The target is a Zn-ribbon domain-containing OB-fold protein from Rhodoligotrophos.

Target sequence: MNVQTAEETAIQSLAGDAIARGSDGRPVLIGGECGHCGGQMFPRAPVCPACMSEDMRPLELPREGIVYAFTTAHVGPAHWHKPFMVGYVDLPNGVRVFSHLRGEGLRIGDTVQLASGELGRDADGMPIMSFVFQPVERA

Starting nanobody, numbered sequentially along the chain: EVQLQASGGGLVQAGGSLRLSCAASRSLEDFLLTGWYRQAPGKQRELVASILVDGIALYPDSVKGRFAISRDNAENTVYLQMNSLKPEDTAVYYCNTLDFDFREFWGQGTQVTVSS

A model of the two together, with the target as the first chain:
Amino acid sequence: MNVQTAEETAIQSLAGDAIARGSDGRPVLIGGECGHCGGQMFPRAPVCPACMSEDMRPLELPREGIVYAFTTAHVGPAHWHKPFMVGYVDLPNGVRVFSHLRGEGLRIGDTVQLASGELGRDADGMPIMSFVFQPVERA
Amino acid sequence: EVQLQASGGGLVQAGGSLRLSCAASRSLEDFLLTGWYRQAPGKQRELVASILVDGIALYPDSVKGRFAISRDNAENTVYLQMNSLKPEDTAVYYCNTLDFDFREFWGQGTQVTVSS
Repeated sequence: MNVQTAEETAIQSLAGDAIARGSDGRPVLIGGECGHCGGQMFPRAPVCPACMSEDMRPLELPREGIVYAFTTAHVGPAHWHKPFMVGYVDLPNGVRVFSHLRGEGLRIGDTVQLASGELGRDADGMPIMSFVFQPVERA
Repeated sequence: EVQLQASGGGLVQAGGSLRLSCAASRSLEDFLLTGWYRQAPGKQRELVASILVDGIALYPDSVKGRFAISRDNAENTVYLQMNSLKPEDTAVYYCNTLDFDFREFWGQGTQVTVSS
């Protein structure tokens, strides 16, 4: 049994330390929480944007959320597939994450979950992977 | 390595208007997203408006119809037009950008104060 799947490895290679393995072995986004004012965010800032405290702590984020808004973008890096969907996902803890979004018939208000997705292919034909949010209801 | 300069804040009467500016040190086409946030004392920073690299804008319901985000690519500047201002719009307003690697960059805030 592989402790880390190819999906998890690809997410970590692109997302850096914004993603980790949760206590259940599945990938999770790591946001930030200010130790001074309690502000929560994603991505984690080295200095709190609200109060300028440097006491920024990692915060494991929920894996499911609600689509707040999204759109289709037609411009991006040369090797990314275009067009692509991006938007905001509201997590239950109040953090709003801007992310790639996937899914046929996606609608504002849909429940979505964290996954990996291919953004494009590099010059060597290798997949460029990142985190995405996609519908939880699969046939 | 990205510099953002927010300006245009000030004191205004309720019902008035202000236009905020956020000048970037690089082409706006280098960013996937540019946004405006605000923070009132004792509250968390909240999204006010954002604009994608292709010009599409996104707004929360609290400001929809009153605020408009726009950009001038020639001047590397993003604007927030705020109309029908209310005392509850009083906050420090920040601009930020998100690049295509999801790196986030913040500008310094500009104070907006709306008197009743």

None of these binders has been made or tested, and every structure and binding effect described here is a prediction.

## Candidate 1: E104A

E104, in the binder's CDR3, rests against target P43. With E104A, predicted binding improves greatly, and this candidate becomes the current lead. Alanine keeps the proline contact, and binder framework residue Y94 now meets target P49. Proline offers a carboxylate no partner, so the gain probably comes from removing a charge that is costly to bury.

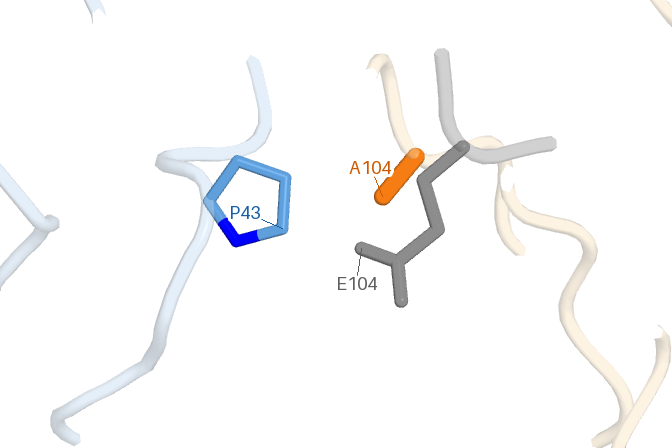
E104A beside target P43, with the old side chain in gray, the new one in orange and target residues in blue. Only one of the repeated predictions is pictured each time, with dashes for its possible hydrogen bonds; the description keeps to bonds found in a majority of the models.

## Candidate 2: D101G

Binder D101, also in CDR3, only grazes target L14 and A15. D101G leaves predicted binding essentially unchanged and is not kept. Glycine brushes the same residues, while binder Y94 slips off target P49. The aspartate side chain seems to contribute little at this edge of the interface.

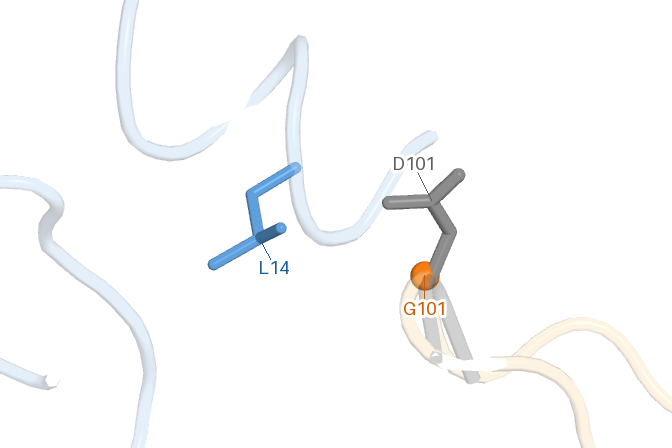
D101G with target L14.

## Candidate 3: D101L/F102S

This pair changes the peripheral D101 along with binder F102, whose ring lies against target F98, S99, H100 and F131. It ranks far worse than the current lead. L101 remains marginal, and S102 only skims target P43 and F131. Removing a ring from an aromatic patch is the likelier cause, though the pair cannot separate the two effects.

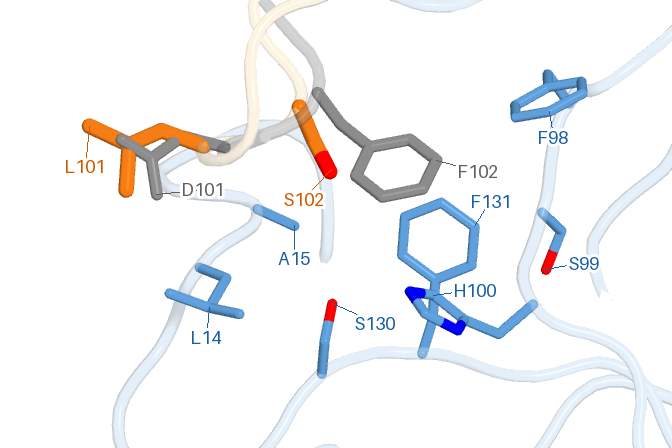
D101L/F102S with target L14, A15, F98, S99, H100 and F131.

## Candidate 4: F100M/D101M

Binder F100 covers target G76, P77 and W80, and here both it and D101 become methionine. The calculation disfavors the pair. M100 retains only P77, M101 brushes target S13 and A15, and binder V53 loses target V75. A flexible chain may cover this glycine, proline and tryptophan surface less well than a flat ring, but either substitution could contribute.

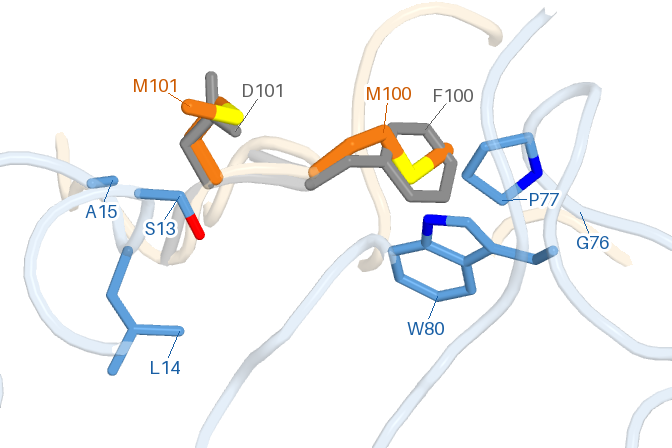
F100M/D101M with target S13, L14, A15, G76, P77 and W80.

## Candidate 5: F100Y

F100Y adds a hydroxyl to the binder ring that sits on target G76, P77 and W80. The candidate ranks about level with the current lead, which stays. Tyrosine preserves all these contacts, suggesting that the ring does the work and the hydroxyl is merely tolerated.

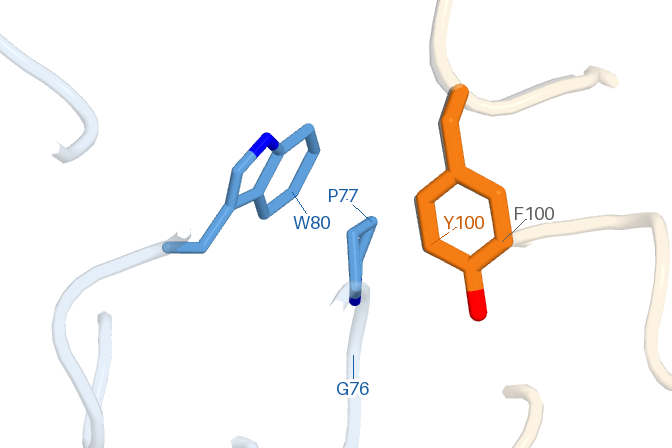
F100Y with target G76, P77 and W80.

## Candidate 6: L32I

In CDR1, binder L32 touches target F84 and F98. Predicted binding is about the same with L32I, so leucine stays. Isoleucine holds F98 but gives up F84, which appears dispensable when the side chain remains aliphatic and similar in size.

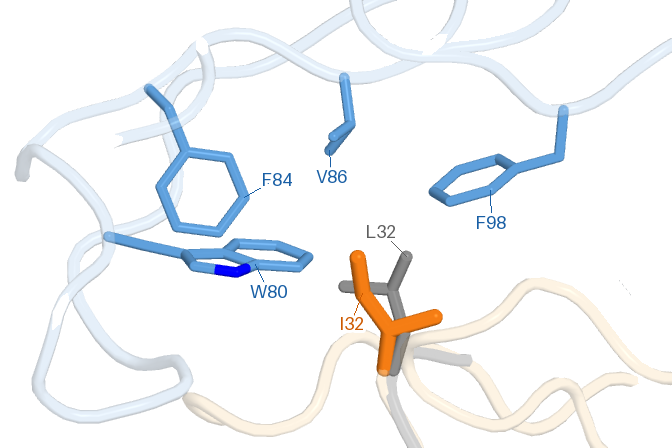
L32I with target W80, F84, V86 and F98.

## Candidate 7: D101L

D101L now appears alone, replacing the binder aspartate that skirts target L14 and A15. It ranks worse. Leucine settles against target L14 and binder P60 gains target Y68, but binder F102 loses target H100. The new hydrophobic contact may come at the expense of the neighboring ring's fit. The penalty is smaller than in candidate 3, implying that F102S added damage of its own there.

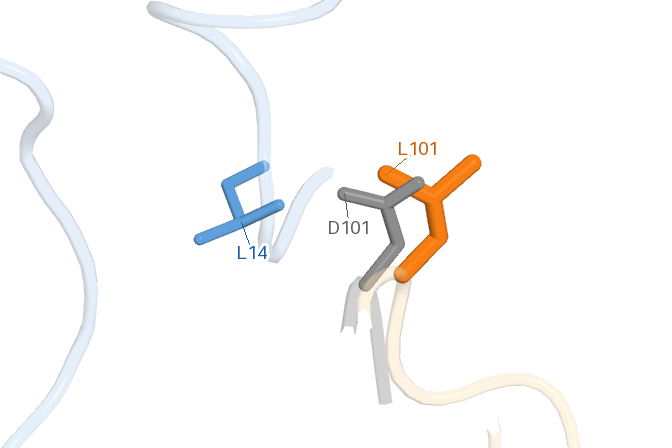
D101L with target L14.

## Candidate 8: I56S/L98Y

Binder I56, in CDR2, leans on target T71, while binder L98, in CDR3, lies against target P43 and F98. Predicted binding is sharply reduced by I56S/L98Y. Serine only grazes target T71 and T72, and tyrosine keeps leucine's partners. Although binder P60 gains target Y68, binder L52, Y94 and F102 lose target F98, P49 and F131, respectively. Lost packing at 56, crowding at 98, or both could be responsible.

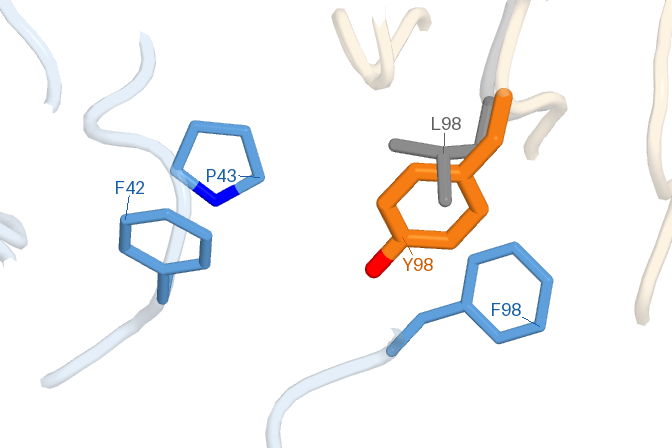
The L98Y substitution with target F42, P43 and F98.

## Candidate 9: L52I

Binder L52, in CDR2, contacts target V86 and F98. The calculation favors L52I, and it joins E104A in the current lead. Isoleucine lies against target T71 and A73 instead, while binder Y94 leaves target P49. Since the size is unchanged, shape is the probable explanation: branching nearer the backbone may suit this strand of the target.

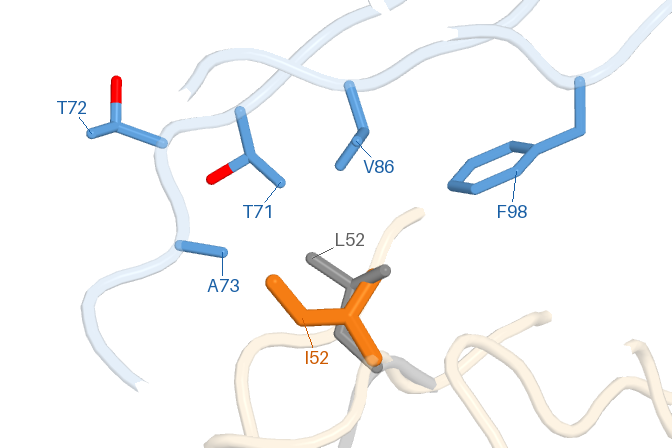
L52I with target T71, T72, A73, V86 and F98.

## Candidate 10: L32W

L32W puts a large ring where the binder's leucine meets target F84 and F98. Predicted binding is reduced. Tryptophan reaches target W80, V86, F98 and H100, and binder Y94 regains target P49. However, binder I52, F100 and F102 lose target T71, G76 and S99, respectively. Given that isoleucine was tolerated, the extra bulk probably pushes the neighboring loops out of place.

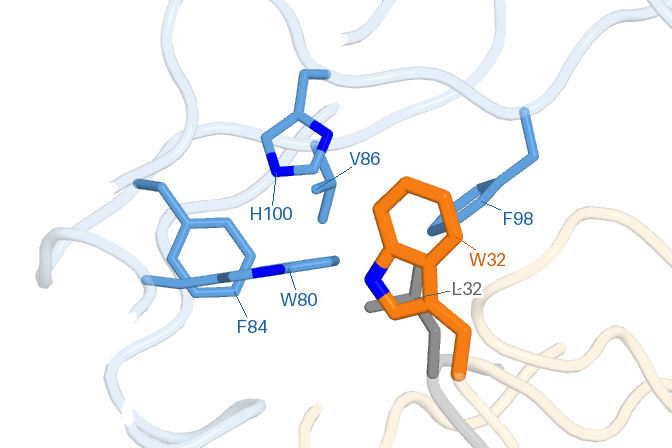
L32W with target W80, F84, V86, F98 and H100.

## Candidate 11: L33M/D54L

Binder L33, in CDR1, sits on target F98. Binder D54, in CDR2, lies along target A73, H74 and V75 and hydrogen-bonds to the H74 backbone. L33M/D54L ranks far worse, and the complex has no reliably predicted arrangement, so new contacts cannot be assigned. Leucine's side chain cannot hydrogen-bond, which makes a lost polar anchor plausible, but L33M may also be responsible.

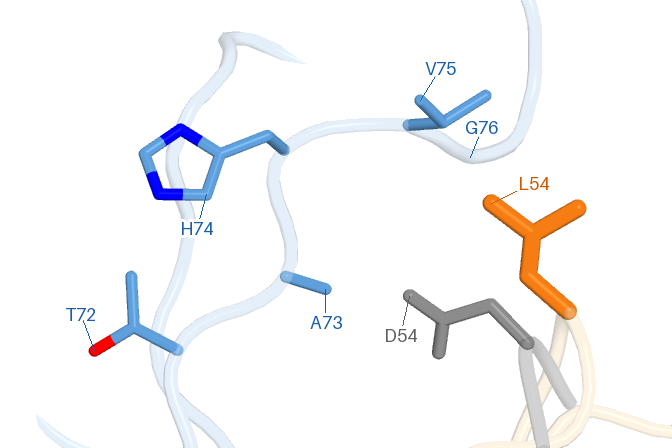
The D54L substitution with target T72, A73, H74, V75 and G76.

## Candidate 12: L33F

L33F changes only the binder leucine at 33, which rests on target F98. The calculation strongly disfavors it. The new ring still touches F98, binder I52 trades target T71 for V86, and binder Y94 picks up target P49. These modest shifts do not explain so large a loss, though the site may require leucine's particular shape.

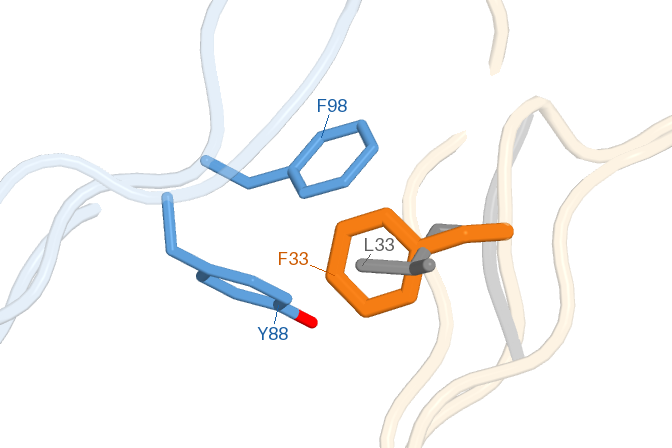
L33F with target Y88 and F98.

## Candidate 13: L58K

Binder L58, in CDR2, lies against target Y88. With L58K, the design ranks below the current lead. Lysine loses Y88 and makes only glancing contact with target F70 and T71, while binder I56 also loses T71. A charged tip probably suits this largely aromatic surface poorly.

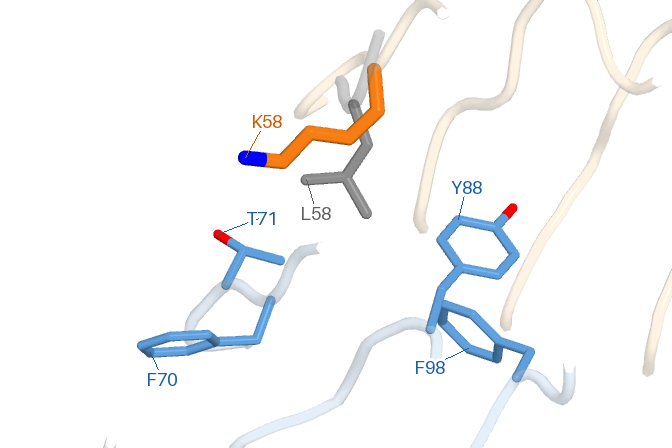
L58K with target F70, T71, Y88 and F98.

## Candidate 14: I52T/A104E

Binder I52 contacts target T71 and A73, and binder A104 contacts target P43. Predicted binding falls with I52T/A104E. Threonine hardly reaches T71, glutamate stays on P43, and binder framework residue W106 loses target P49. Candidate 1 already argues against glutamate here, so the cost of the smaller, more polar threonine remains uncertain.

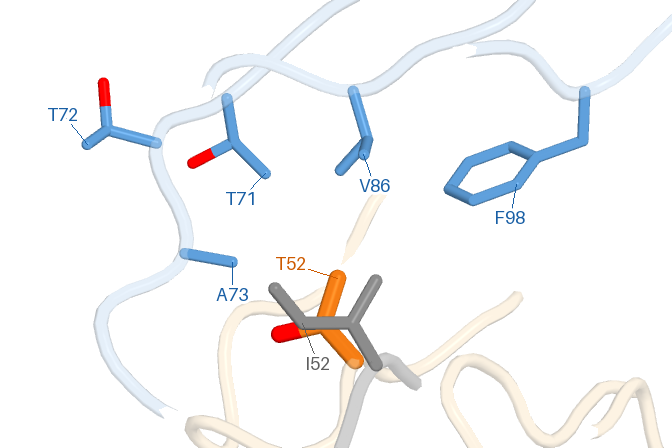
The I52T substitution with target T71, T72, A73, V86 and F98.

## Candidate 15: L58M/D99T

This candidate replaces binder L58, on target Y88, and binder D99, a CDR3 residue with no consistent target contact. It ranks better, and both substitutions enter the current lead. Methionine keeps Y88 and extends to target F70, T71 and F98, while T99 still has no stable partner. A long, flexible side chain without lysine's charge plausibly fills this surface well. D99T could also help through loop shape or charge, so neither can take sole credit.

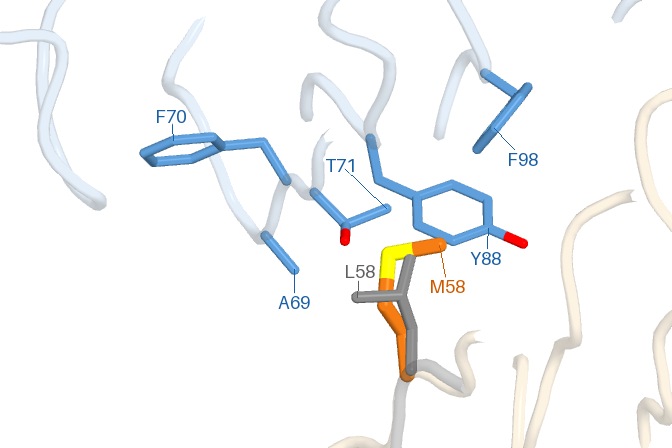
The L58M substitution with target A69, F70, T71, Y88 and F98.

## Candidate 16: D101R

D101R reverses the charge of the binder residue that brushes target L14, A15 and G16. Predicted binding hardly changes, and aspartate is retained. Arginine hydrogen-bonds to the backbone of target S13 and lies against L14, but binder I52 loses target T71 and binder F102 loses target S99. As with leucine here, new peripheral contacts accompany losses elsewhere, and in this case they may roughly cancel.

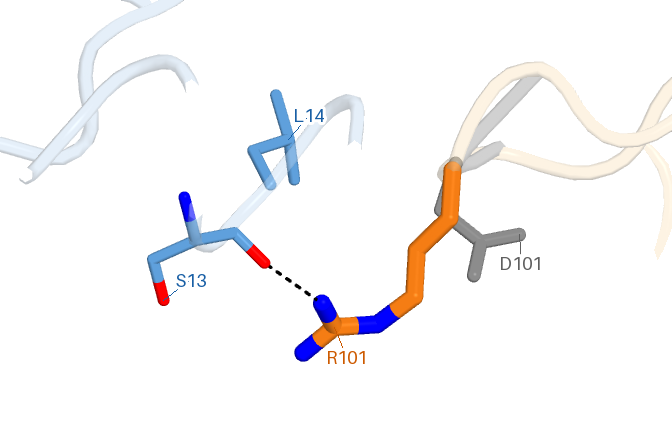
D101R with target S13 and L14.

## What the target wants

The best design overall carries L52I/L58M/D99T/E104A. It ranks far better than the starting nanobody, and its interface is predicted with confidence.

Final sequence: EVQLQASGGGLVQAGGSLRLSCAASRSLEDFLLTGWYRQAPGKQRELVASIIVDGIAMYPDSVKGRFAISRDNAENTVYLQMNSLKPEDTAVYYCNTLTFDFRAFWGQGTQVTVSS

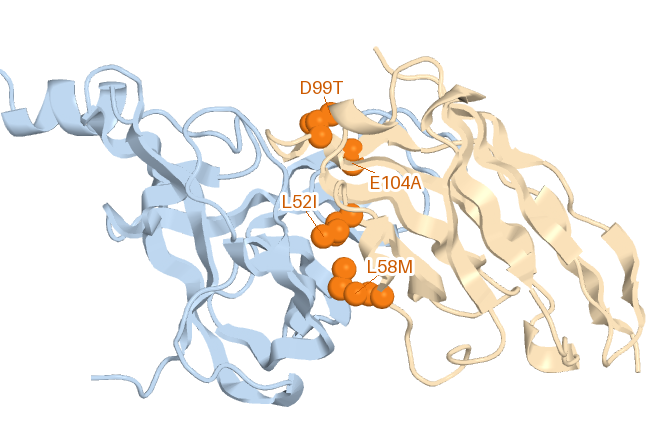
The final complex, with the target in pale blue, the binder in pale orange and side chains that differ from the start as orange spheres.

The predictions favor a closely fitted, mainly hydrophobic surface around target F98 and Y88. Binder L32, L33, I52, M58 and L98 converge on F98, while binder L33, L47 and M58 meet Y88 and binder S50 hydrogen-bonds to it. The preferred side chains are of moderate size: leucine or isoleucine at 32, leucine at 33, isoleucine at 52, and methionine at 58, the last assessed only together with T99.

In CDR3, the calculation favors a small, uncharged residue at 104 beside target P43. Rings appear worth keeping at 100, where phenylalanine or tyrosine covers target G76, P77 and W80, and at 102, against target S99, H100 and F131. Binder D54, which hydrogen-bonds to the backbone of target H74 and V75, also seems worth preserving, as do binder I56 and L98, although all were changed only in pairs.

The predictions argue against large rings at binder positions 32 and 33, lysine at 58 and glutamate at 104. At 101, glycine and arginine bring no predicted gain and leucine is disfavored. Extra contacts are of little apparent use when they unseat the residues around them.